# Shaping a minibinder against a helix-turn-helix regulator

The starting design is a 65-residue minibinder, two helices joined by a loop, that lies mainly with its second helix against a helix-turn-helix transcriptional regulator from Thalassomonas. All structures and binding outcomes here are computed, and none comes from an experiment.

Target sequence, possibly one domain of the protein: MSSAEQLLQFNESIRAEPLLPFTITPVKPVETLTAKELFFIHQLDKITAEHHHDLLFNSSVAAKLLATSQRQLHRKLTQLFQKNFTQYLGQYRLARALPLLKTGLQIVLICDMVGFSSPSYFAKCFKKTYGITPKQFQQGKR

Starting binder: EIILEFLEAAYEAFQRALKKAVEKSKESGRSEEEIDYIIEIYEDLYIRNVKITLKELLKHERRRQ

Predicted complex (target, then binder):
């Protein structure tokens, strides 16, 4: 499969499988989640949406915003997402970069907008998560 | 234009995700009240994510001046 075909298939996958409404998908199907689990997932997404651009946003800040302890936050993240907070936030930032990359904005600007401090680290994490570089994804928009 | 293309793609993606979630919830025997709650959450997250993305795109437009 050629590089152009890989980029086209990746773009079609992203259009067909939007990151909304849960930017990070829980490991359980939505129809099996309890009301308490849905509430937590909803509140976590809300604060992360508001704060992910902030380099100082961390598990301590998130726990305070959710009116819980860091220990309980970690437990729920493991239970619902099989992730720690750093993984959750990093993948959240990558997911938010996808629609911005489709706009043709400079990758350095997008990196800053979603809360990554280093464009090289952003590109590495992006490729690890999505299988292609941010530049390759952006070029496939054409 | 870019903003219009984003809005169209986001709405279509939201509608598909919501439809799938409602269908699966009905198949699992969820009550109408539980399904309404799921719909409410999906709608809130969709609107929030669209607003945030539009704010970021508008910041880019201002910086280009």
């Amino acid at each position: 499969m050629s590089s152009a075909e890989q980029l086209l298939q990746f773009n079609e996958s992203i259009r067909a499988e939007p990151l909304l409404p849960f930017t990070i998908t829980p490991v359980k199907p939505v129809e099996t989640l309890t009301a308490k689990e849905l509430f937590f997932i909803h509140q976590l997404d809300k604060i992360t949406a508001e704060h992910h651009h902030d380099l100082l946003f961390n598990s301590s800040v998130a726990a305070k915003l959710l009116a819980t302890s860091q220990r309980q936050l970690h437990r729920k993240l493991t239970q619902l997402f099989q992730k720690n907070f750093t993984q959750y936030l990093g993948q959240y930032r990558l997911a938010r970069a996808l629609p911005l990359l489709k706009t043709g904005l400079q990758i350095v600007l997008i990196c800053d907008m979603v809360g990554f401090s280093s464009p090289s680290y952003f590109a590495k994490c992006f490729k690890k998560t999505y299988g292609i570089t941010p530049k390759q994804f952006q070029q496939g928009k054409r | 234009e870019i903003i219009l293309e984003f809005l169209e793609a986001a709405y279509e993606a939201f509608q598909r995700a919501l439809k799938k979630a409602v269908e699966k919830s009905k198949e699992s025997g969820r009550s109408e009240e539980e399904i309404d709650y799921i719909i409410e959450i999906y709608e809130d997250l969709y609107i929030r994510n669209v607003k945030i993305t539009l704010k970021e795109l508008l910041k880019h437009e201002r910086r280009r001046q």

Along the binder's second helix, Ile41, Tyr42 and Leu45 gather around target Phe22, while Leu57 reaches target Leu100 and Thr103. In the loop, binder Arg30 hydrogen-bonds to the target backbone. The first helix touches target Thr103 through Ile2, and target Glu31 through Lys24 and Ser28.

Each mutant carries one binder substitution and is compared with the best design so far, the incumbent.

## 1. Arg64 to Met

Is the Arg64 to Met mutant a better binder than the incumbent? No, they are predicted to be on par. Neither side chain keeps in contact with the target from this end of the second helix. The starting design stays.

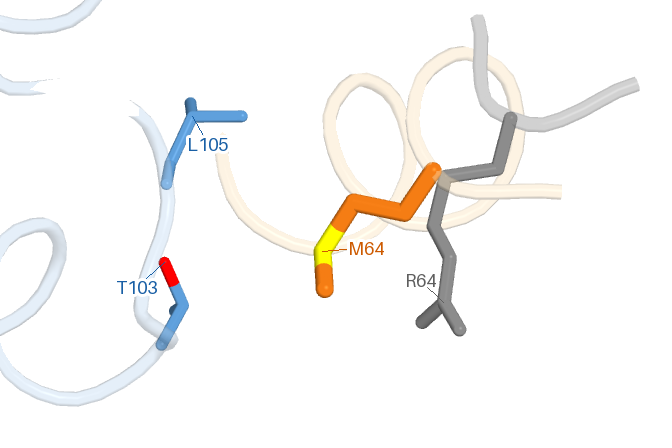
Arg64 to Met near target Thr103 and Leu105, with the old side chain gray, the new one orange and target residues blue. Dashes in these pictures mark polar contacts in a single prediction; only those that persist from model to model count as bonds in the text.

## 2. Ala13 to Met

What does Ala13 to Met do to affinity? It raises predicted affinity greatly. Alanine, in the first helix, has no lasting contact, whereas methionine reaches target Leu98, Pro99, Lys102 and Phe137. Its long, flexible side chain probably suits this largely nonpolar patch.

The pose also shifts: binder Ile2 and Glu5 gain contacts between target Thr103 and Leu105, while binder Ile41, Tyr42 and Leu45 leave target Phe22. This mutant becomes the incumbent.

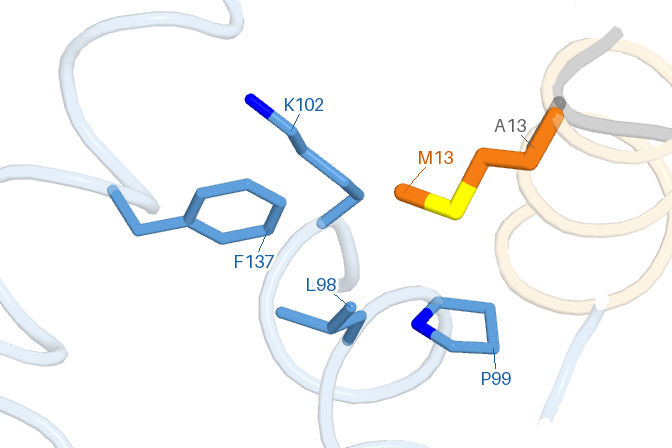
Ala13 to Met, overlaid in the new pose, with target Leu98, Pro99, Lys102 and Phe137.

## 3. Phe6 to Lys

With Phe6 to Lys, would the binder gain or lose grip? Its predicted grip would loosen sharply. Phenylalanine in the first helix rests against target Pro99 and Leu100, where a charged group is probably costly to bury. The mutant cannot be placed with confidence, so its contacts are unknown.

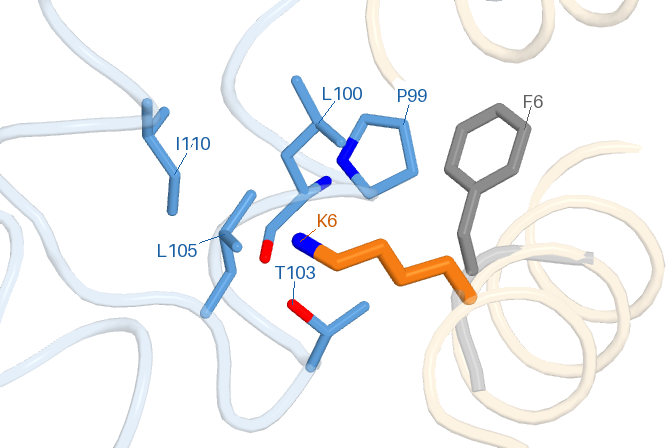
Phe6 to Lys, laid onto the earlier pose, near target Pro99, Leu100 and Thr103.

## 4. Ile41 to Val

Does the Ile41 to Val mutant hold the target more tightly? By prediction, yes. Isoleucine in the second helix touches target Leu38 and His42, and the smaller valine keeps only His42. Elsewhere, binder Lys20 gains a salt bridge to target Glu17, and binder Leu45 meets target Leu20 and Thr23. Trimming the side chain may let other residues settle closer. The new incumbent carries both Met13 and Val41.

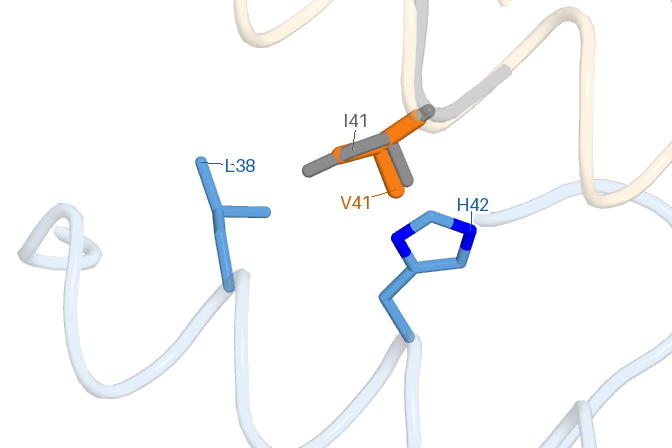
Ile41 to Val beside target Leu38 and His42.

## 5. Glu56 to Arg

Which way does binding move with Glu56 to Arg? Predicted binding moves downward. Glutamate, late in the second helix, forms a salt bridge with target Arg96 and touches Met113. Arginine keeps target Met113 and adds His53, but gives up the bridge. That lost pairing is a likely cause, although contacts also change elsewhere.

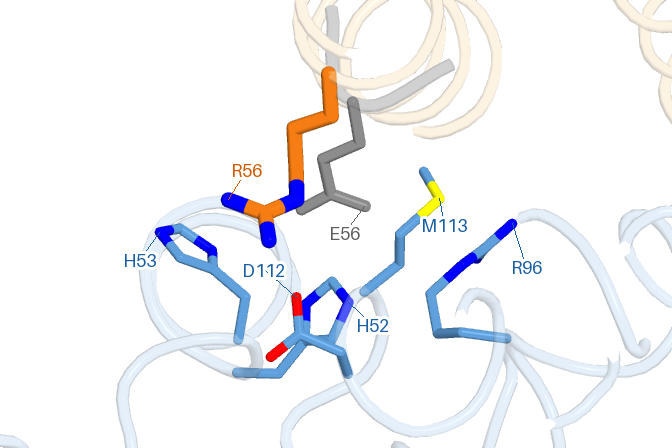
Glu56 to Arg with target His53, Arg96 and Met113.

## 6. Asn49 to His

Does Asn49 to His make a better binder than the incumbent? No, the prediction puts them about level. Midway along the second helix, asparagine touches target Phe22. Histidine keeps that contact, reaches target Tyr92 and Arg96, and hydrogen-bonds to target Asp45, Tyr92 and the Phe22 backbone. These bonds may only repay the cost of taking polar groups out of water. Asn49 stays.

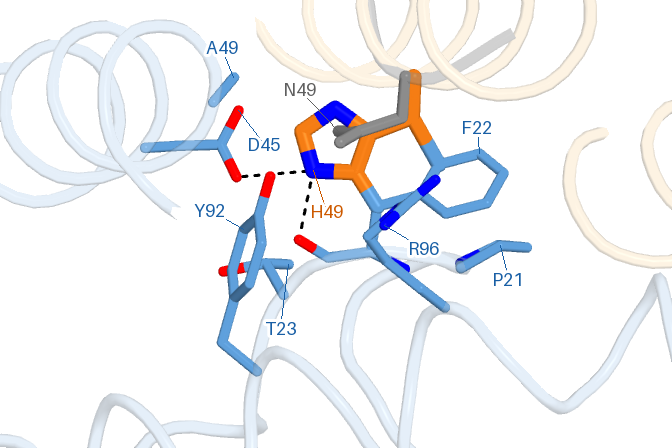
Asn49 to His among target Phe22, Asp45, Tyr92 and Arg96.

## 7. Phe6 to Tyr

How does Phe6 to Tyr affect affinity? It leaves computed affinity about unchanged. Both rings lie against target Pro99 and Leu100, suggesting that an added hydroxyl is tolerated while the aromatic surface remains. The incumbent keeps Phe6.

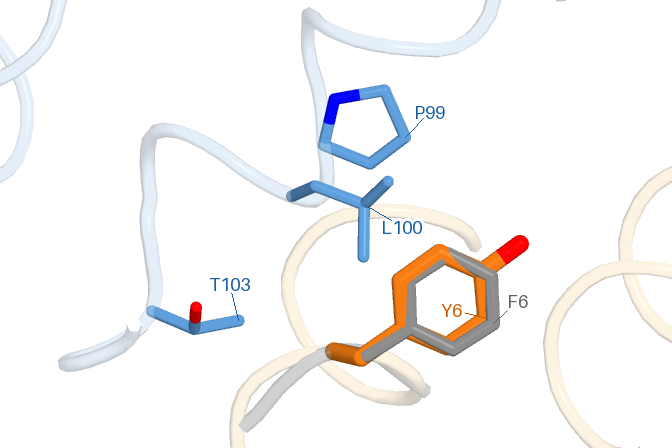
Phe6 to Tyr beside target Pro99, Leu100 and Thr103.

## 8. Phe6 to Gln

If the Phe6 to Gln mutant were made, would its grip change? Yes, it is expected to loosen greatly. Glutamine only grazes target Pro99 and Lys102, losing the ring's contact with Leu100. The pose shifts, and binder Glu5 and Ala9 lose contacts too. Taken with lysine and tyrosine, this suggests that the site needs a broad hydrophobic face, and that being uncharged is not enough.

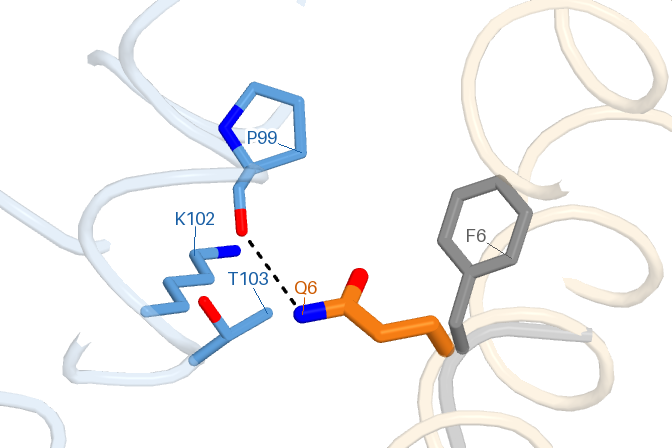
Phe6 to Gln, overlaid in the new pose, with target Pro99, Lys102 and Thr103.

## 9. Tyr42 to Arg

Does the Tyr42 to Arg mutant hold on more tightly? Seemingly not; its modelled grip stays similar. Tyrosine in the second helix touches target Leu20, Pro21 and Val30 and hydrogen-bonds to the Leu19 backbone. Of these, arginine retains Leu20 and Val30. New contacts, such as binder Phe6 with target Phe22, may offset the losses. Tyr42 stays.

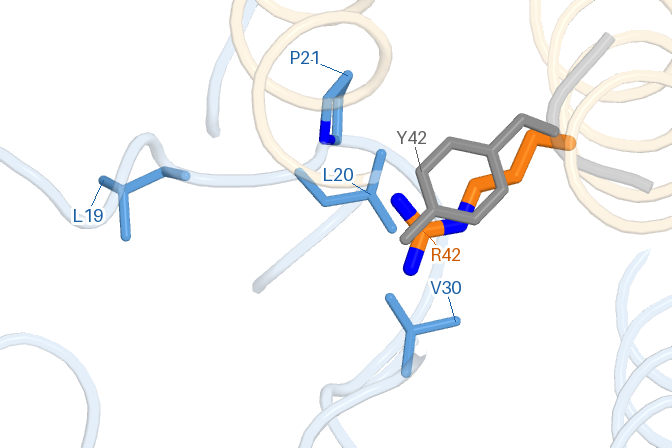
Tyr42 to Arg with target Leu19, Leu20, Pro21 and Val30.

## 10. Lys24 to Glu

In which direction does Lys24 to Glu move binding? Steeply downward, by prediction. Both side chains meet target Glu31 from late in the first helix, but glutamate brings negative charge beside negative charge. Repulsion is the likely explanation, and the salt bridge from binder Lys20 to target Glu17 also disappears.

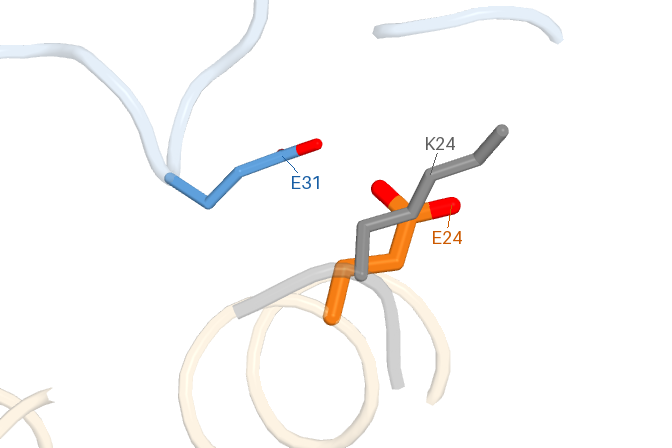
Lys24 to Glu beside target Glu31.

## 11. Arg30 to Glu

Is the Arg30 to Glu mutant a better binder than the incumbent? No, it is predicted to be poorer. The loop arginine hydrogen-bonds to the backbone of target Glu31 and Leu33, whereas glutamate merely brushes Glu31. Its carboxylate cannot donate hydrogen bonds to backbone carbonyls, which probably costs the loop an anchor.

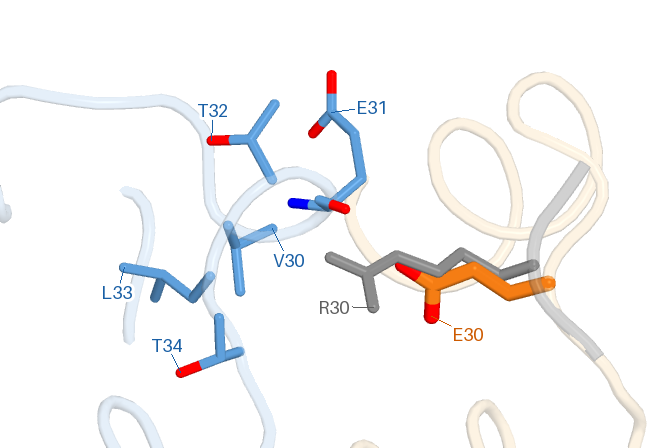
Arg30 to Glu alongside the target stretch from Val30 through Thr34.

## 12. Asp44 to Asn

What does Asp44 to Asn do to affinity? Predicted affinity stays much the same. This second-helix position still touches target His42 but loses its hydrogen bond there. Meanwhile, binder Arg48 no longer sits close to the like charge of target Lys46, which may compensate. Asp44 is retained.

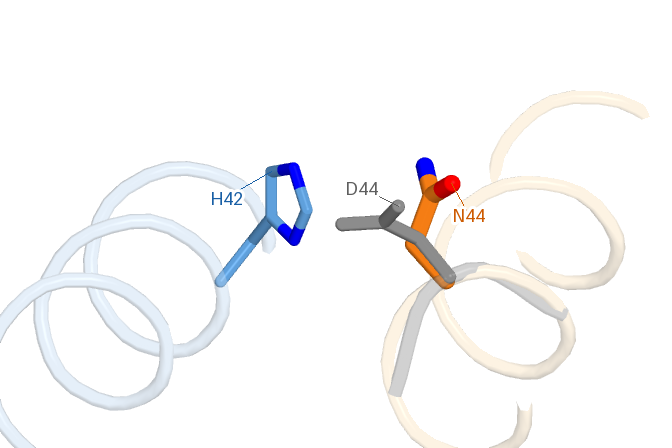
Asp44 to Asn beside target His42.

## 13. Met13 to Val

With Met13 to Val, would the binder gain or lose grip? Its modelled grip would loosen. Methionine's contacts with target Leu98, Pro99, Lys102 and Phe137 vanish, and valine finds no lasting replacement. Like alanine, it is nonpolar but apparently too short to reach the patch.

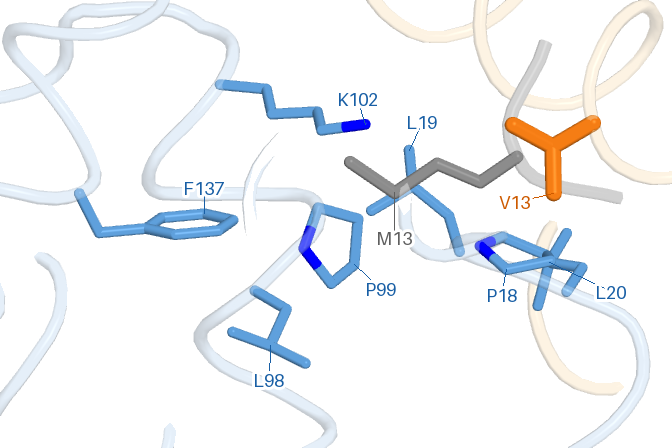
Met13 to Val with target Leu98, Pro99, Lys102 and Phe137.

## 14. Glu5 to Gln

Does the Glu5 to Gln mutant hold the target more firmly? Seemingly not; the computed hold is similar. Early in the first helix, either residue touches target Thr103 and hydrogen-bonds to the Gly104 backbone, so the charge appears dispensable. Binder Lys20 loses its bridge to target Glu17 without evident cost. Glu5 stays.

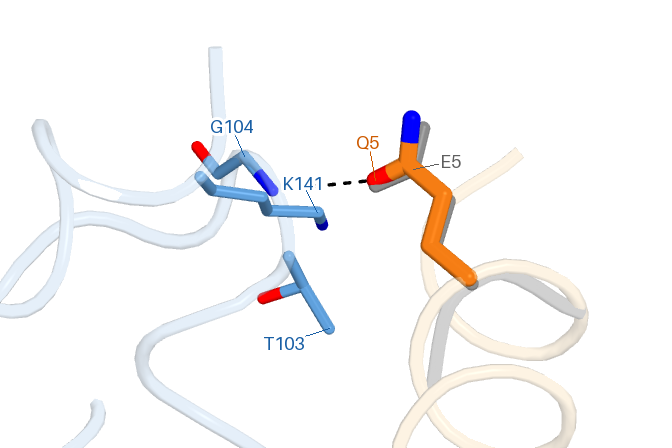
Glu5 to Gln near target Thr103, Gly104 and Lys141.

## 15. Leu45 to Tyr

Which way does binding move with Leu45 to Tyr? Predicted binding falls a long way. Both second-helix residues touch target Leu20, Pro21, Thr23 and Asp45, so their own contacts do not explain the drop. Binder Arg48 does lose its salt bridge to target Asp45, perhaps because the larger ring crowds the site.

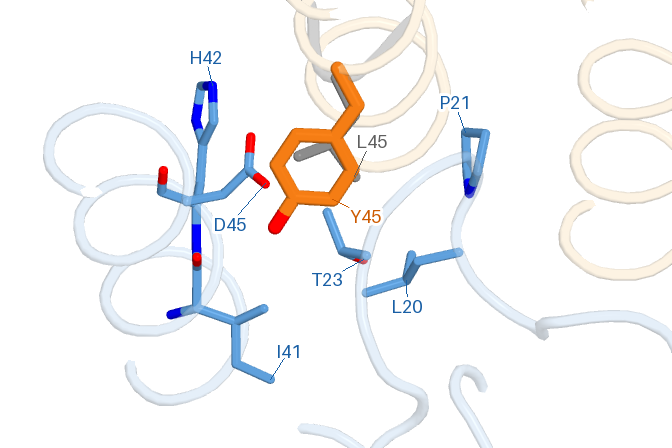
Leu45 to Tyr among target Leu20, Pro21, Thr23 and Asp45.

## 16. Tyr42 to Leu

Does Tyr42 to Leu give a better binder than the incumbent? No, a poorer one is predicted. Leucine keeps target Pro21 and adds Phe22, but loses Leu20, Val30 and the bond to Leu19. The pose shifts, separating binder Phe6 from target Leu100. Since arginine also lacks that bond and is tolerated, reaching target Leu20 and Val30 may matter more.

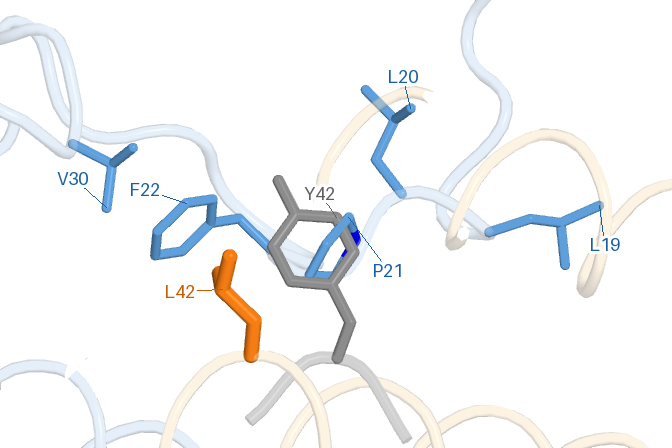
Tyr42 to Leu, overlaid in the new pose, with target Leu20, Pro21, Phe22 and Val30.

## 17. Arg16 to Met

How does Arg16 to Met affect affinity? It leaves modelled affinity about where it is. Arginine in the first helix forms salt bridges with target Glu12 and Glu17; methionine touches target Pro18 instead. Added nonpolar contacts, including binder Ala17 with target Leu20, may balance the exchange. Arg16 stays.

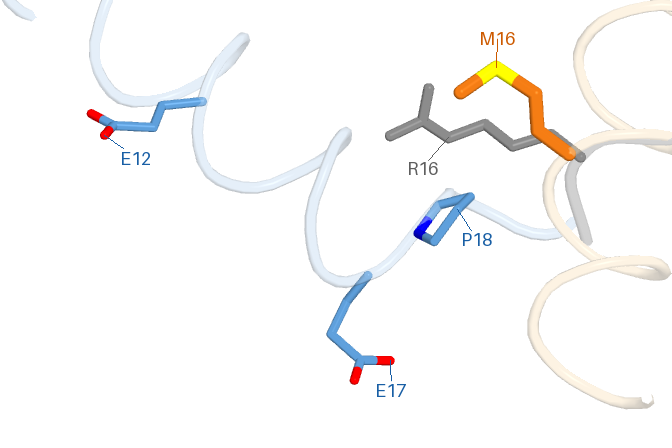
Arg16 to Met near target Glu12, Glu17 and Pro18.

## 18. Lys24 to Arg

If the Lys24 to Arg mutant were made, would its grip change? No, it is expected to stay about the same. Arginine preserves both the positive charge and the contact with target Glu31, consistent with charge being the trouble for glutamate here. The incumbent keeps Lys24.

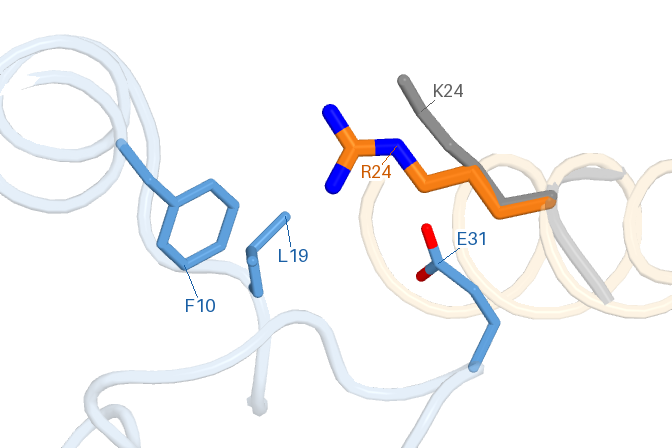
Lys24 to Arg with target Phe10, Leu19 and Glu31.

## 19. Ala9 to Leu

Does the Ala9 to Leu mutant hold on more tightly? Seemingly not; its predicted grip loosens. Alanine in the first helix nestles against target Pro99 and Lys102, while leucine makes no lasting contact. Binder Phe6 also loses target Leu100, and binder Met13 loses target Leu98, suggesting that the extra bulk props the helix away.

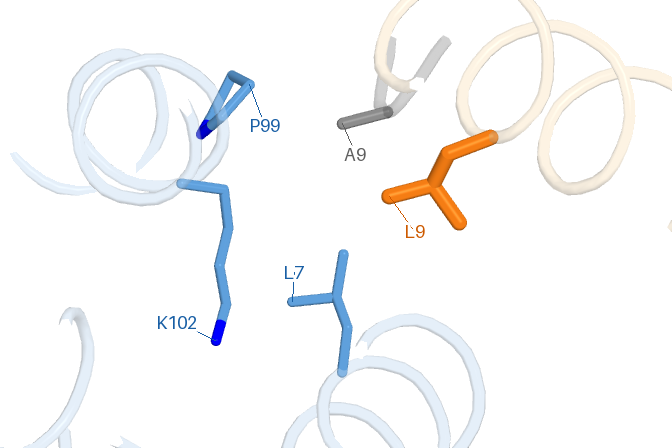
Ala9 to Leu near target Leu7, Pro99 and Lys102.

## The resulting design

The best design overall combines Ala13 to Met with Ile41 to Val. It is predicted to bind far better than the start, and its interface is modelled with confidence.

Final binder: EIILEFLEAAYEMFQRALKKAVEKSKESGRSEEEIDYIIEVYEDLYIRNVKITLKELLKHERRRQ

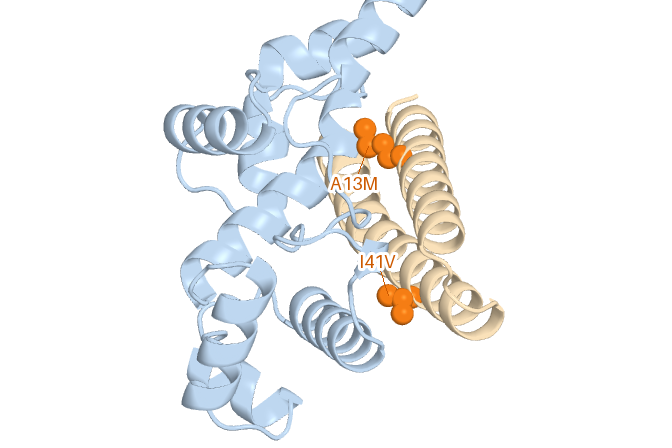
The final complex, with the target pale blue, the binder pale orange, and binder Met13 and Val41 as orange spheres.

## What this target wants from a binder

On the binder's first helix, the predictions favor a close nonpolar fit around target Pro99: an aromatic ring at position 6, a small alanine at 9 and a long methionine at 13. On the second helix, they favor valine over isoleucine at 41, leucine at 45, and tyrosine or arginine at 42 to reach target Leu20 and Val30.

Among polar binder residues, they favor lysine or arginine at 24 beside target Glu31, arginine at 30 to bond with the target backbone, and glutamate at 56 opposite target Arg96. Binder positions 5, 16, 44, 49 and 64 each tolerate the one alternative tried, so an extra hydrogen bond or salt bridge need not improve predicted binding.

The binder substitutions to avoid, by these predictions, are lysine or glutamine at 6, added bulk at 9 or 45, shorter side chains at 13 or 42, and charge reversals at 24, 30 or 56.